# Replacements in a nanobody against a Bacillus DUF1433 domain-containing protein

Target, a DUF1433 domain-containing protein from Bacillus: MKEKSDQEKAEEFAEKMKPKIEERLHKKDIHHFIEKITFKKKVVISPMGYVTVDGYINDDAEKFYFSASLIHKSNEIGSMSYSPELSYRFKDWDKYKDEPKIKENYLNSLSKKEREQYLKDIGEKE

Starting nanobody binder, numbered sequentially along the chain: QVQLQESGGGLVQPGGSLRLSCAASGTIISINDMGWYRQAPGKERELVASITSSGSPLYAESVEGRFTISRDNVKNTLYLQMNSLKPEDTAMYYCRDDSDGSWGQGTQVTVSS

Every structure and binding outcome described here is a computational prediction, not a measurement.

## P57H

Binder Pro57, in CDR2, packs against target Pro84 and makes a backbone hydrogen bond to target Tyr65. When P57H is modeled, the complex is destabilized relative to the starting design, which remains the running best. No reliable pose emerges. Proline's rigid ring may both shape the loop and fit against Pro84.

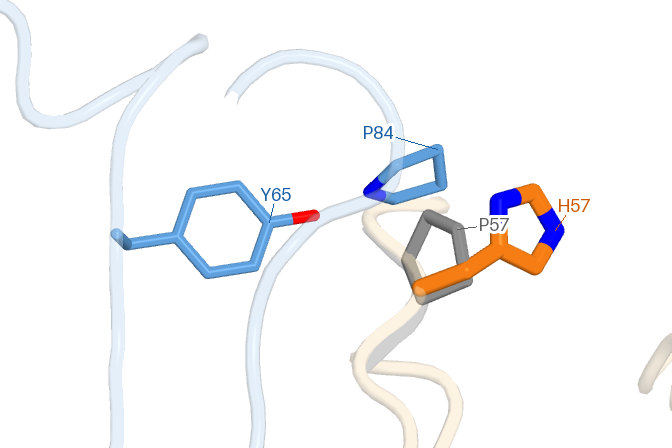
P57H overlaid on the earlier pose near Tyr65 and Pro84, with the old side chain gray, the new one orange and target residues blue. Dashes in these pictures mark polar contacts in a single prediction; the text follows the consensus of the predictions, so the two can differ.

## R96Y

Binder Arg96, in CDR3, rests against target Pro47. For R96Y, the model expects binding to rise, and this candidate becomes the running best. Tyr96 keeps the contact, and an aromatic face plausibly suits the nonpolar proline ring better than a flexible, charged chain does.

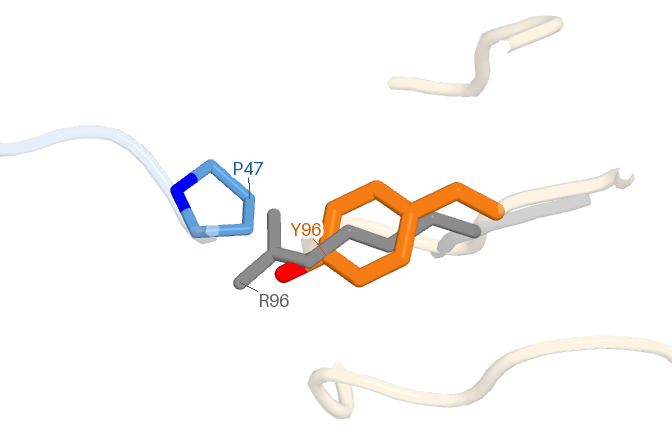
R96Y beside target Pro47.

## Y96S

Y96S replaces the tyrosine that now meets target Pro47. With serine installed, the binder is predicted to be inferior, so Tyr96 stays. The model cannot place this candidate confidently; serine is probably too small to cover the proline.

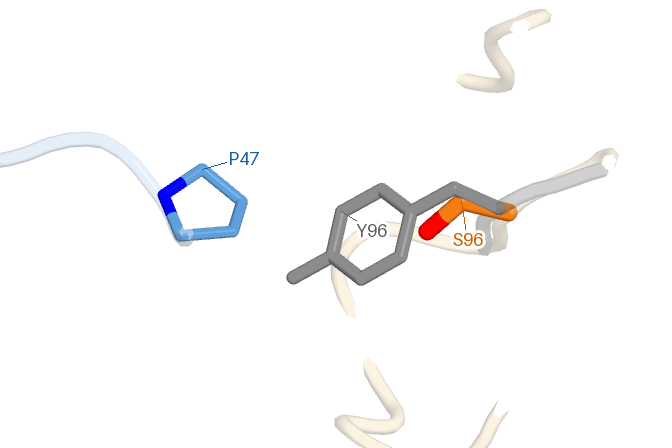
Y96S overlaid on the earlier pose beside target Pro47.

## D98E

Binder Asp98, in CDR3, has no consistent contact with the target. D98E appears beneficial to predicted binding and joins R96Y in the running best. The longer Glu98 also lacks a steady partner, so the contacts do not explain the gain.

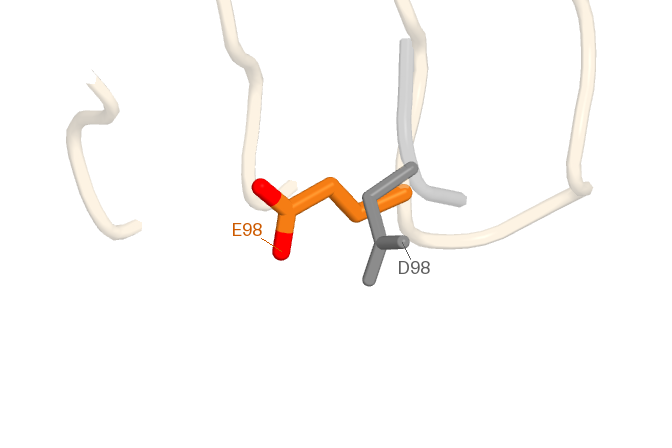
D98E, with no target residue close enough to draw.

## L58A

Binder Leu58, in CDR2, lies against the target's strand residues Tyr65, Phe66, Ser81 and Tyr82. The prediction for L58A is strongly affinity-reducing, and leucine is retained. No dependable pose remains, probably because a methyl group leaves this largely aromatic patch unfilled.

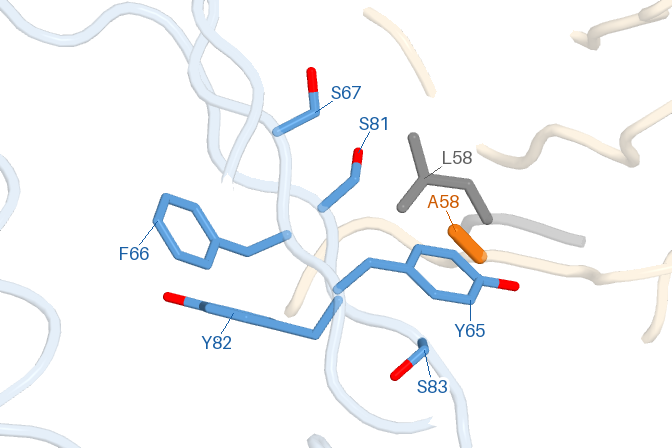
L58A among target Tyr65, Phe66, Ser81 and Tyr82.

## Y59T

Binder Tyr59, in CDR2, forms a backbone-to-backbone hydrogen bond with target Tyr82 and touches Pro84. When Y59T is modeled, the complex is about as stable as the running best, which stands. Thr59 keeps the hydrogen bond but loses Pro84, while binder Glu64 gains a salt bridge to target Lys28. The aromatic ring seems dispensable, although the new bridge may offset its loss.

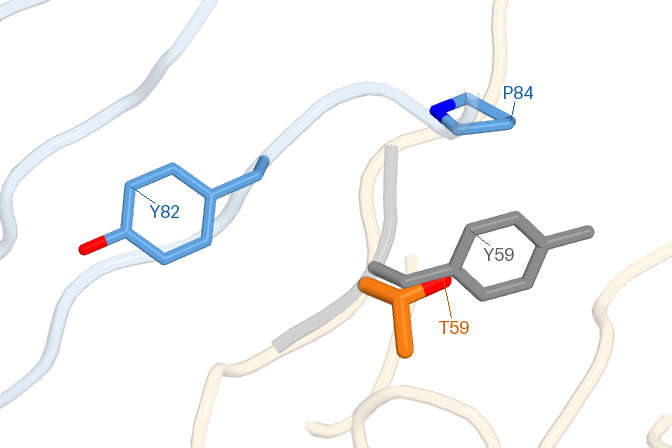
Y59T near target Tyr82 and Pro84.

## S56H/Y59R/Y96K

Binder Ser56, in CDR2, only grazes target Tyr65, while Tyr59 meets target Tyr82 and Pro84, and Tyr96 meets Pro47. For S56H/Y59R/Y96K, the model expects binding to fall sharply, and the candidate is dropped.

The pose shifts. His56 packs against target Tyr65 and hydrogen-bonds to Glu62, and Arg59 preserves the old contacts. Lys96, however, has no steady partner, and binder Arg45 leaves target Met48. These losses may contribute, but no single replacement can be blamed.

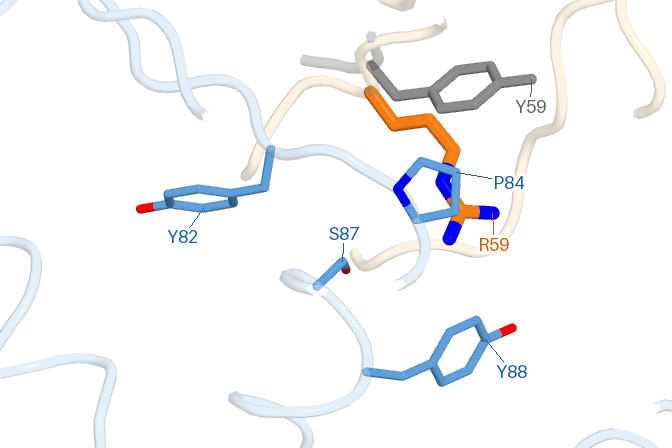
Y59R near target Tyr82, Pro84, Ser87 and Tyr88.

## Y96V

Y96V exchanges the ring lying on target Pro47 for a short, branched side chain. With valine installed, the binder is predicted to be far inferior, so the running best is unchanged. Val96 makes no lasting contact, which suggests that hydrophobicity without reach is insufficient. Binder Tyr37 gains contact with target Met48, but binder Glu61 loses its backbone hydrogen bond to target Met80.

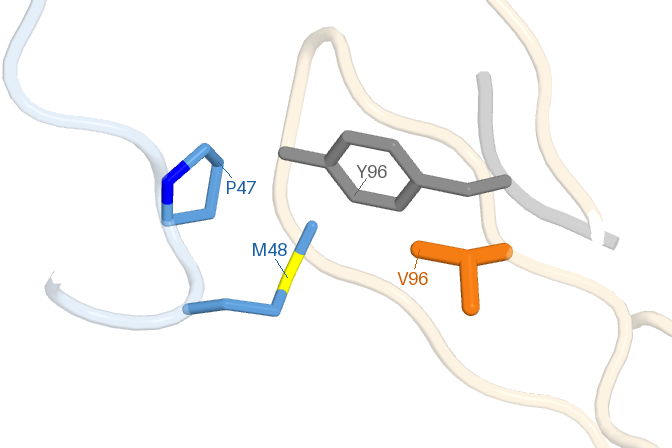
Y96V near target Pro47 and Met48.

## S56P/L58I/Y96R

This candidate alters binder Ser56 at the edge of target Tyr65, Leu58 on the aromatic patch and Tyr96 on target Pro47. S56P/L58I/Y96R appears highly detrimental to predicted binding and is discarded. Its pose is uncertain. Arginine has already ranked below tyrosine at position 96, while proline and the beta-branched isoleucine could distort CDR2.

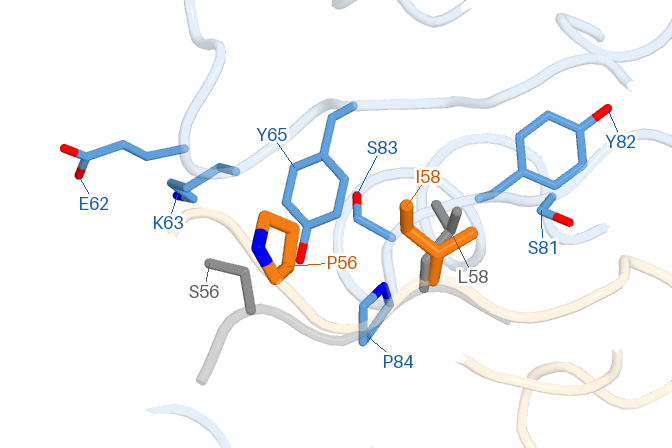
S56P and L58I overlaid on the earlier pose near target Glu62, Tyr65, Ser81 and Tyr82.

## Y96T

Y96T puts a small polar residue in place of the tyrosine contacting target Pro47. The computed effect is strongly affinity-reducing, and Tyr96 is kept. No convincing pose forms. Like serine and valine, threonine probably falls short of the proline.

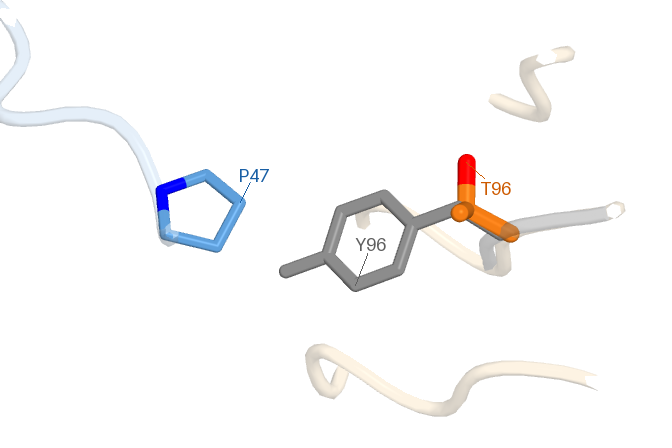
Y96T overlaid on the earlier pose beside target Pro47.

## P57L/Y59F/Y96W

Binder Pro57 and Tyr59 both touch target Pro84 and bond through their backbones to target Tyr65 and Tyr82, respectively; Tyr96 touches Pro47. When P57L/Y59F/Y96W is modeled, the complex is greatly destabilized, and nothing is carried forward. The binder cannot be placed reliably. Loss of proline is a plausible factor given P57H, but the aromatic exchanges are not tested separately.

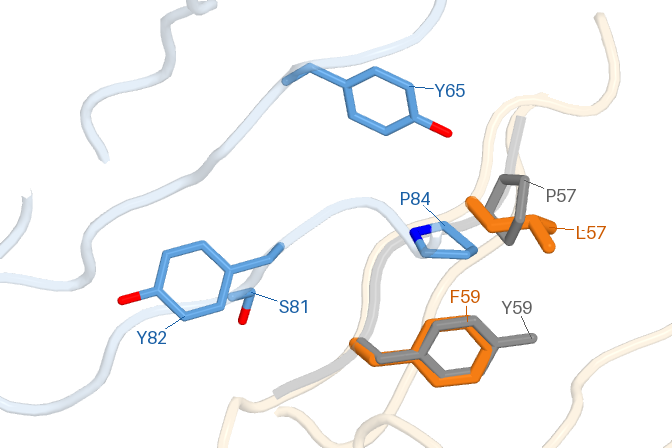
P57L and Y59F overlaid on the earlier pose near target Tyr65, Ser81, Tyr82 and Pro84.

## P57K

P57K introduces a flexible, charged chain where binder Pro57 contacts target Tyr65 and Pro84. The model expects binding to fall, so proline stays. Lys57 retains the backbone hydrogen bond to Tyr65 but no longer packs against Pro84. Together with P57H, this suggests that the proline ring itself contributes.

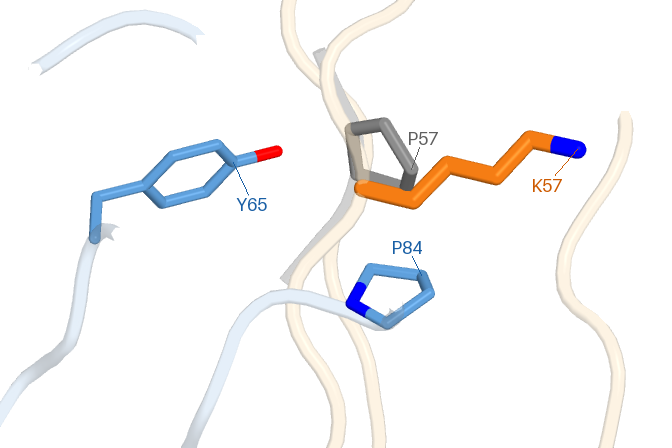
P57K near target Tyr65 and Pro84.

## S56D

S56D adds a negative charge where binder Ser56 brushes target Tyr65. With aspartate installed, the binder is predicted to be much weaker, and serine is retained. No trustworthy pose results. Repulsion from nearby target Glu62 is one possible cause.

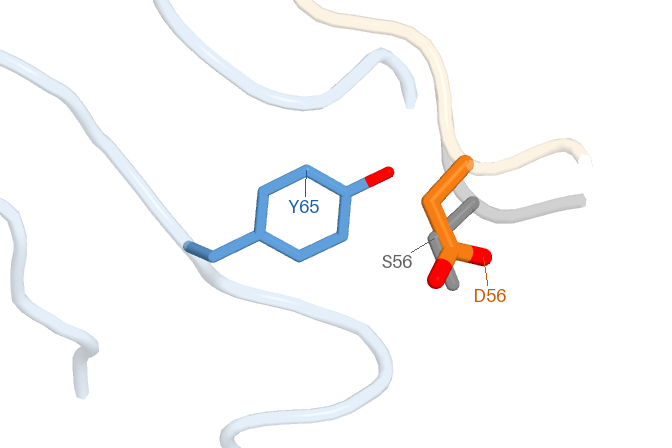
S56D beside target Tyr65.

## L58F/Y59T/Y96F

Binder Leu58 and Tyr59 lie along the target's strands around Tyr82, and Tyr96 contacts target Pro47. L58F/Y59T/Y96F appears very detrimental to modeled binding and is set aside. Its placement is unresolved. Because Y59T alone is neutral, suspicion falls on the phenylalanines or the combination; a rigid ring at position 58 might crowd the patch.

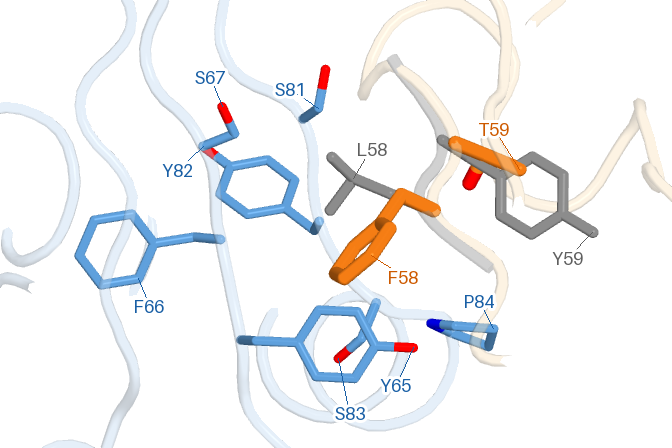
L58F and Y59T overlaid on the earlier pose near target Tyr65, Phe66, Tyr82 and Pro84.

## L58T

L58T shortens the binder side chain that meets target Tyr65, Phe66, Ser81 and Tyr82. It is predicted to be strongly affinity-reducing, leaving the running best in place. As with alanine, the model finds no secure pose, consistent with a need for a longer, nonpolar side chain.

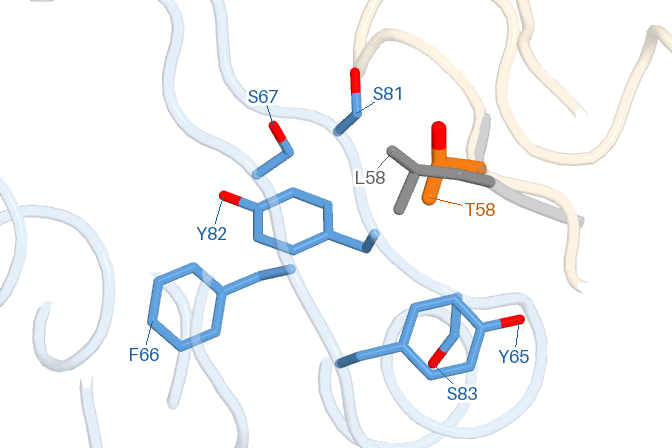
L58T among target Tyr65, Phe66, Ser81 and Tyr82.

## L58G/Y59I/Y96I

This candidate replaces binder Leu58 on the aromatic patch, Tyr59 beside target Tyr82 and Pro84, and Tyr96 on target Pro47. When L58G/Y59I/Y96I is modeled, the complex is severely destabilized, and the candidate is rejected. No credible pose remains. Removing the side chain at position 58 could be sufficient, judging from L58A, although the other replacements may contribute.

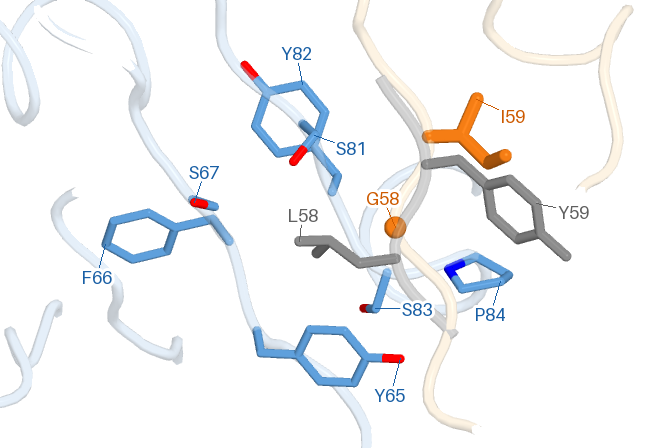
L58G and Y59I near target Tyr65, Phe66, Tyr82 and Pro84.

## S56M

S56M lengthens the binder residue that skims target Tyr65. The model expects binding to hold, and the running best keeps serine. Met56 packs against both Tyr65 and Glu62 of the target, so this edge appears to accommodate an uncharged chain without rewarding the extra contact.

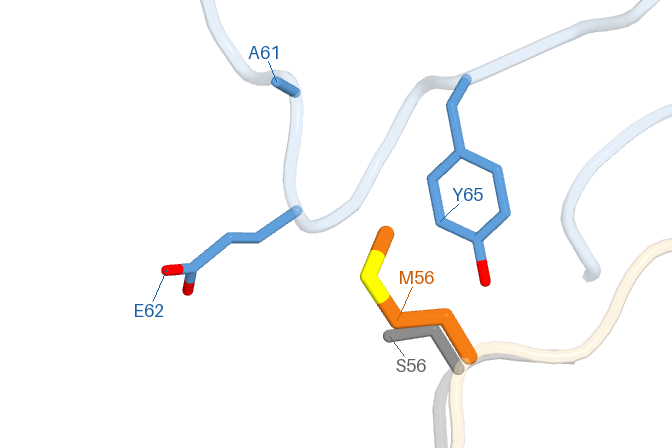
S56M near target Ala61, Glu62 and Tyr65.

## L58M

L58M places an unbranched chain where binder Leu58 contacts target Tyr65, Phe66, Ser81 and Tyr82. With methionine installed, the binder is predicted to be roughly equivalent, and leucine stays. Met58 preserves these contacts and also reaches target Ser67. Its similar volume and nonpolar character probably let it fill the space that alanine and threonine cannot.

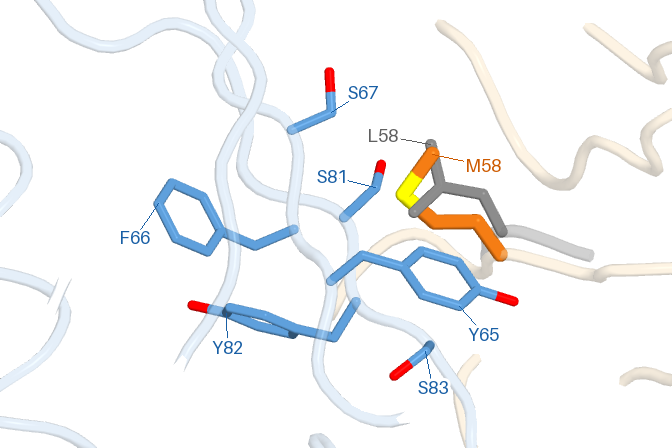
L58M among target Tyr65, Phe66, Ser67, Ser81 and Tyr82.

## I29V/S56N/Y59Q

Binder Ile29, in CDR1, has no regular target contact, Ser56 grazes target Tyr65, and Tyr59 engages target Tyr82 and Pro84. I29V/S56N/Y59Q appears beneficial to predicted binding and becomes the running best.

Val29 still has no steady partner, while Asn56 packs against Tyr65. Gln59 preserves the old contacts and adds a hydrogen bond to target Ser87. Binder Glu64 gains a backbone hydrogen bond to target Lys91 and a salt bridge to Lys95, and binder Tyr37 contacts target Met48. In exchange, binder Arg45 leaves Met48, binder Glu61 loses its salt bridge to target Lys28, and Tyr96 leaves Pro47. The new polar contacts may account for the gain, but credit belongs to the set as a whole.

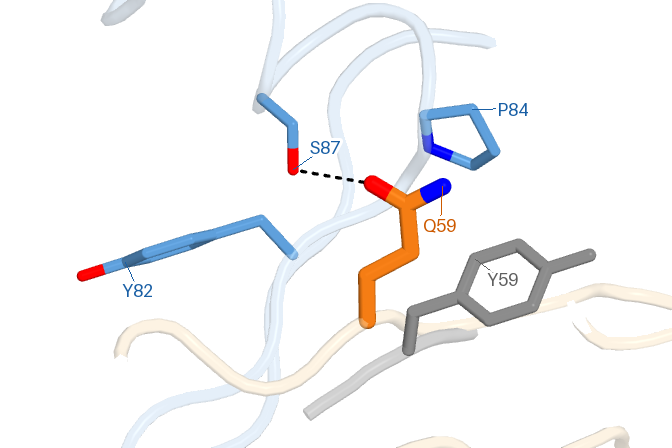
Y59Q near target Tyr82, Pro84 and Ser87.

## Final design and target preferences

The best design overall carries I29V/S56N/Y59Q/R96Y/D98E. Its predicted binding is far better than that of the starting nanobody, and its modeled interface is moderately confident.

Final sequence: QVQLQESGGGLVQPGGSLRLSCAASGTIVSINDMGWYRQAPGKERELVASITSSGNPLQAESVEGRFTISRDNVKNTLYLQMNSLKPEDTAMYYCYDESDGSWGQGTQVTVSS

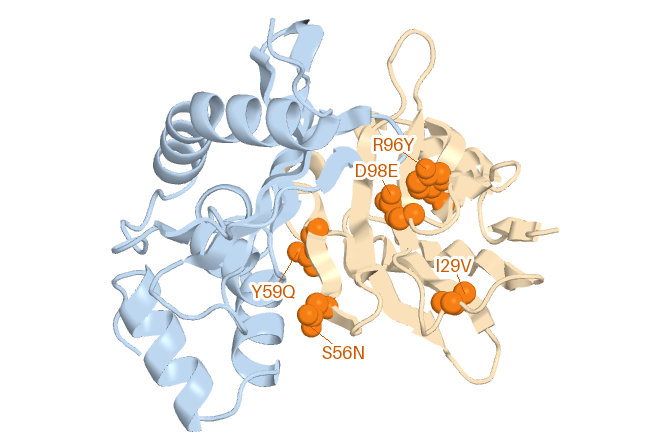
The final complex, with the target pale blue, the binder pale orange and side chains that differ from the start shown as orange spheres.

The predictions favor an interface centered on CDR2. Binder position 58 needs a medium-sized nonpolar side chain, leucine or methionine, against target Tyr65, Phe66, Ser81 and Tyr82. Position 57 favors proline beside target Pro84. Position 59 bonds to Tyr82 through its backbone and tolerates some variation, with glutamine also reaching target Ser87. Position 56 accepts serine or methionine, and holds asparagine in the best combination.

In the framework, binder Glu61 pairs with target Arg24 and bonds to Met80 and Tyr82, while Glu64 pairs with target Lys95, although neither glutamate is varied. In CDR3, the predictions favor glutamate at 98, for unexplained reasons, and tyrosine at 96, which finally joins binder Tyr37 and Trp103 against target Met48. They disfavor aspartate at 56, histidine or lysine at 57, and short side chains at 58 or 96.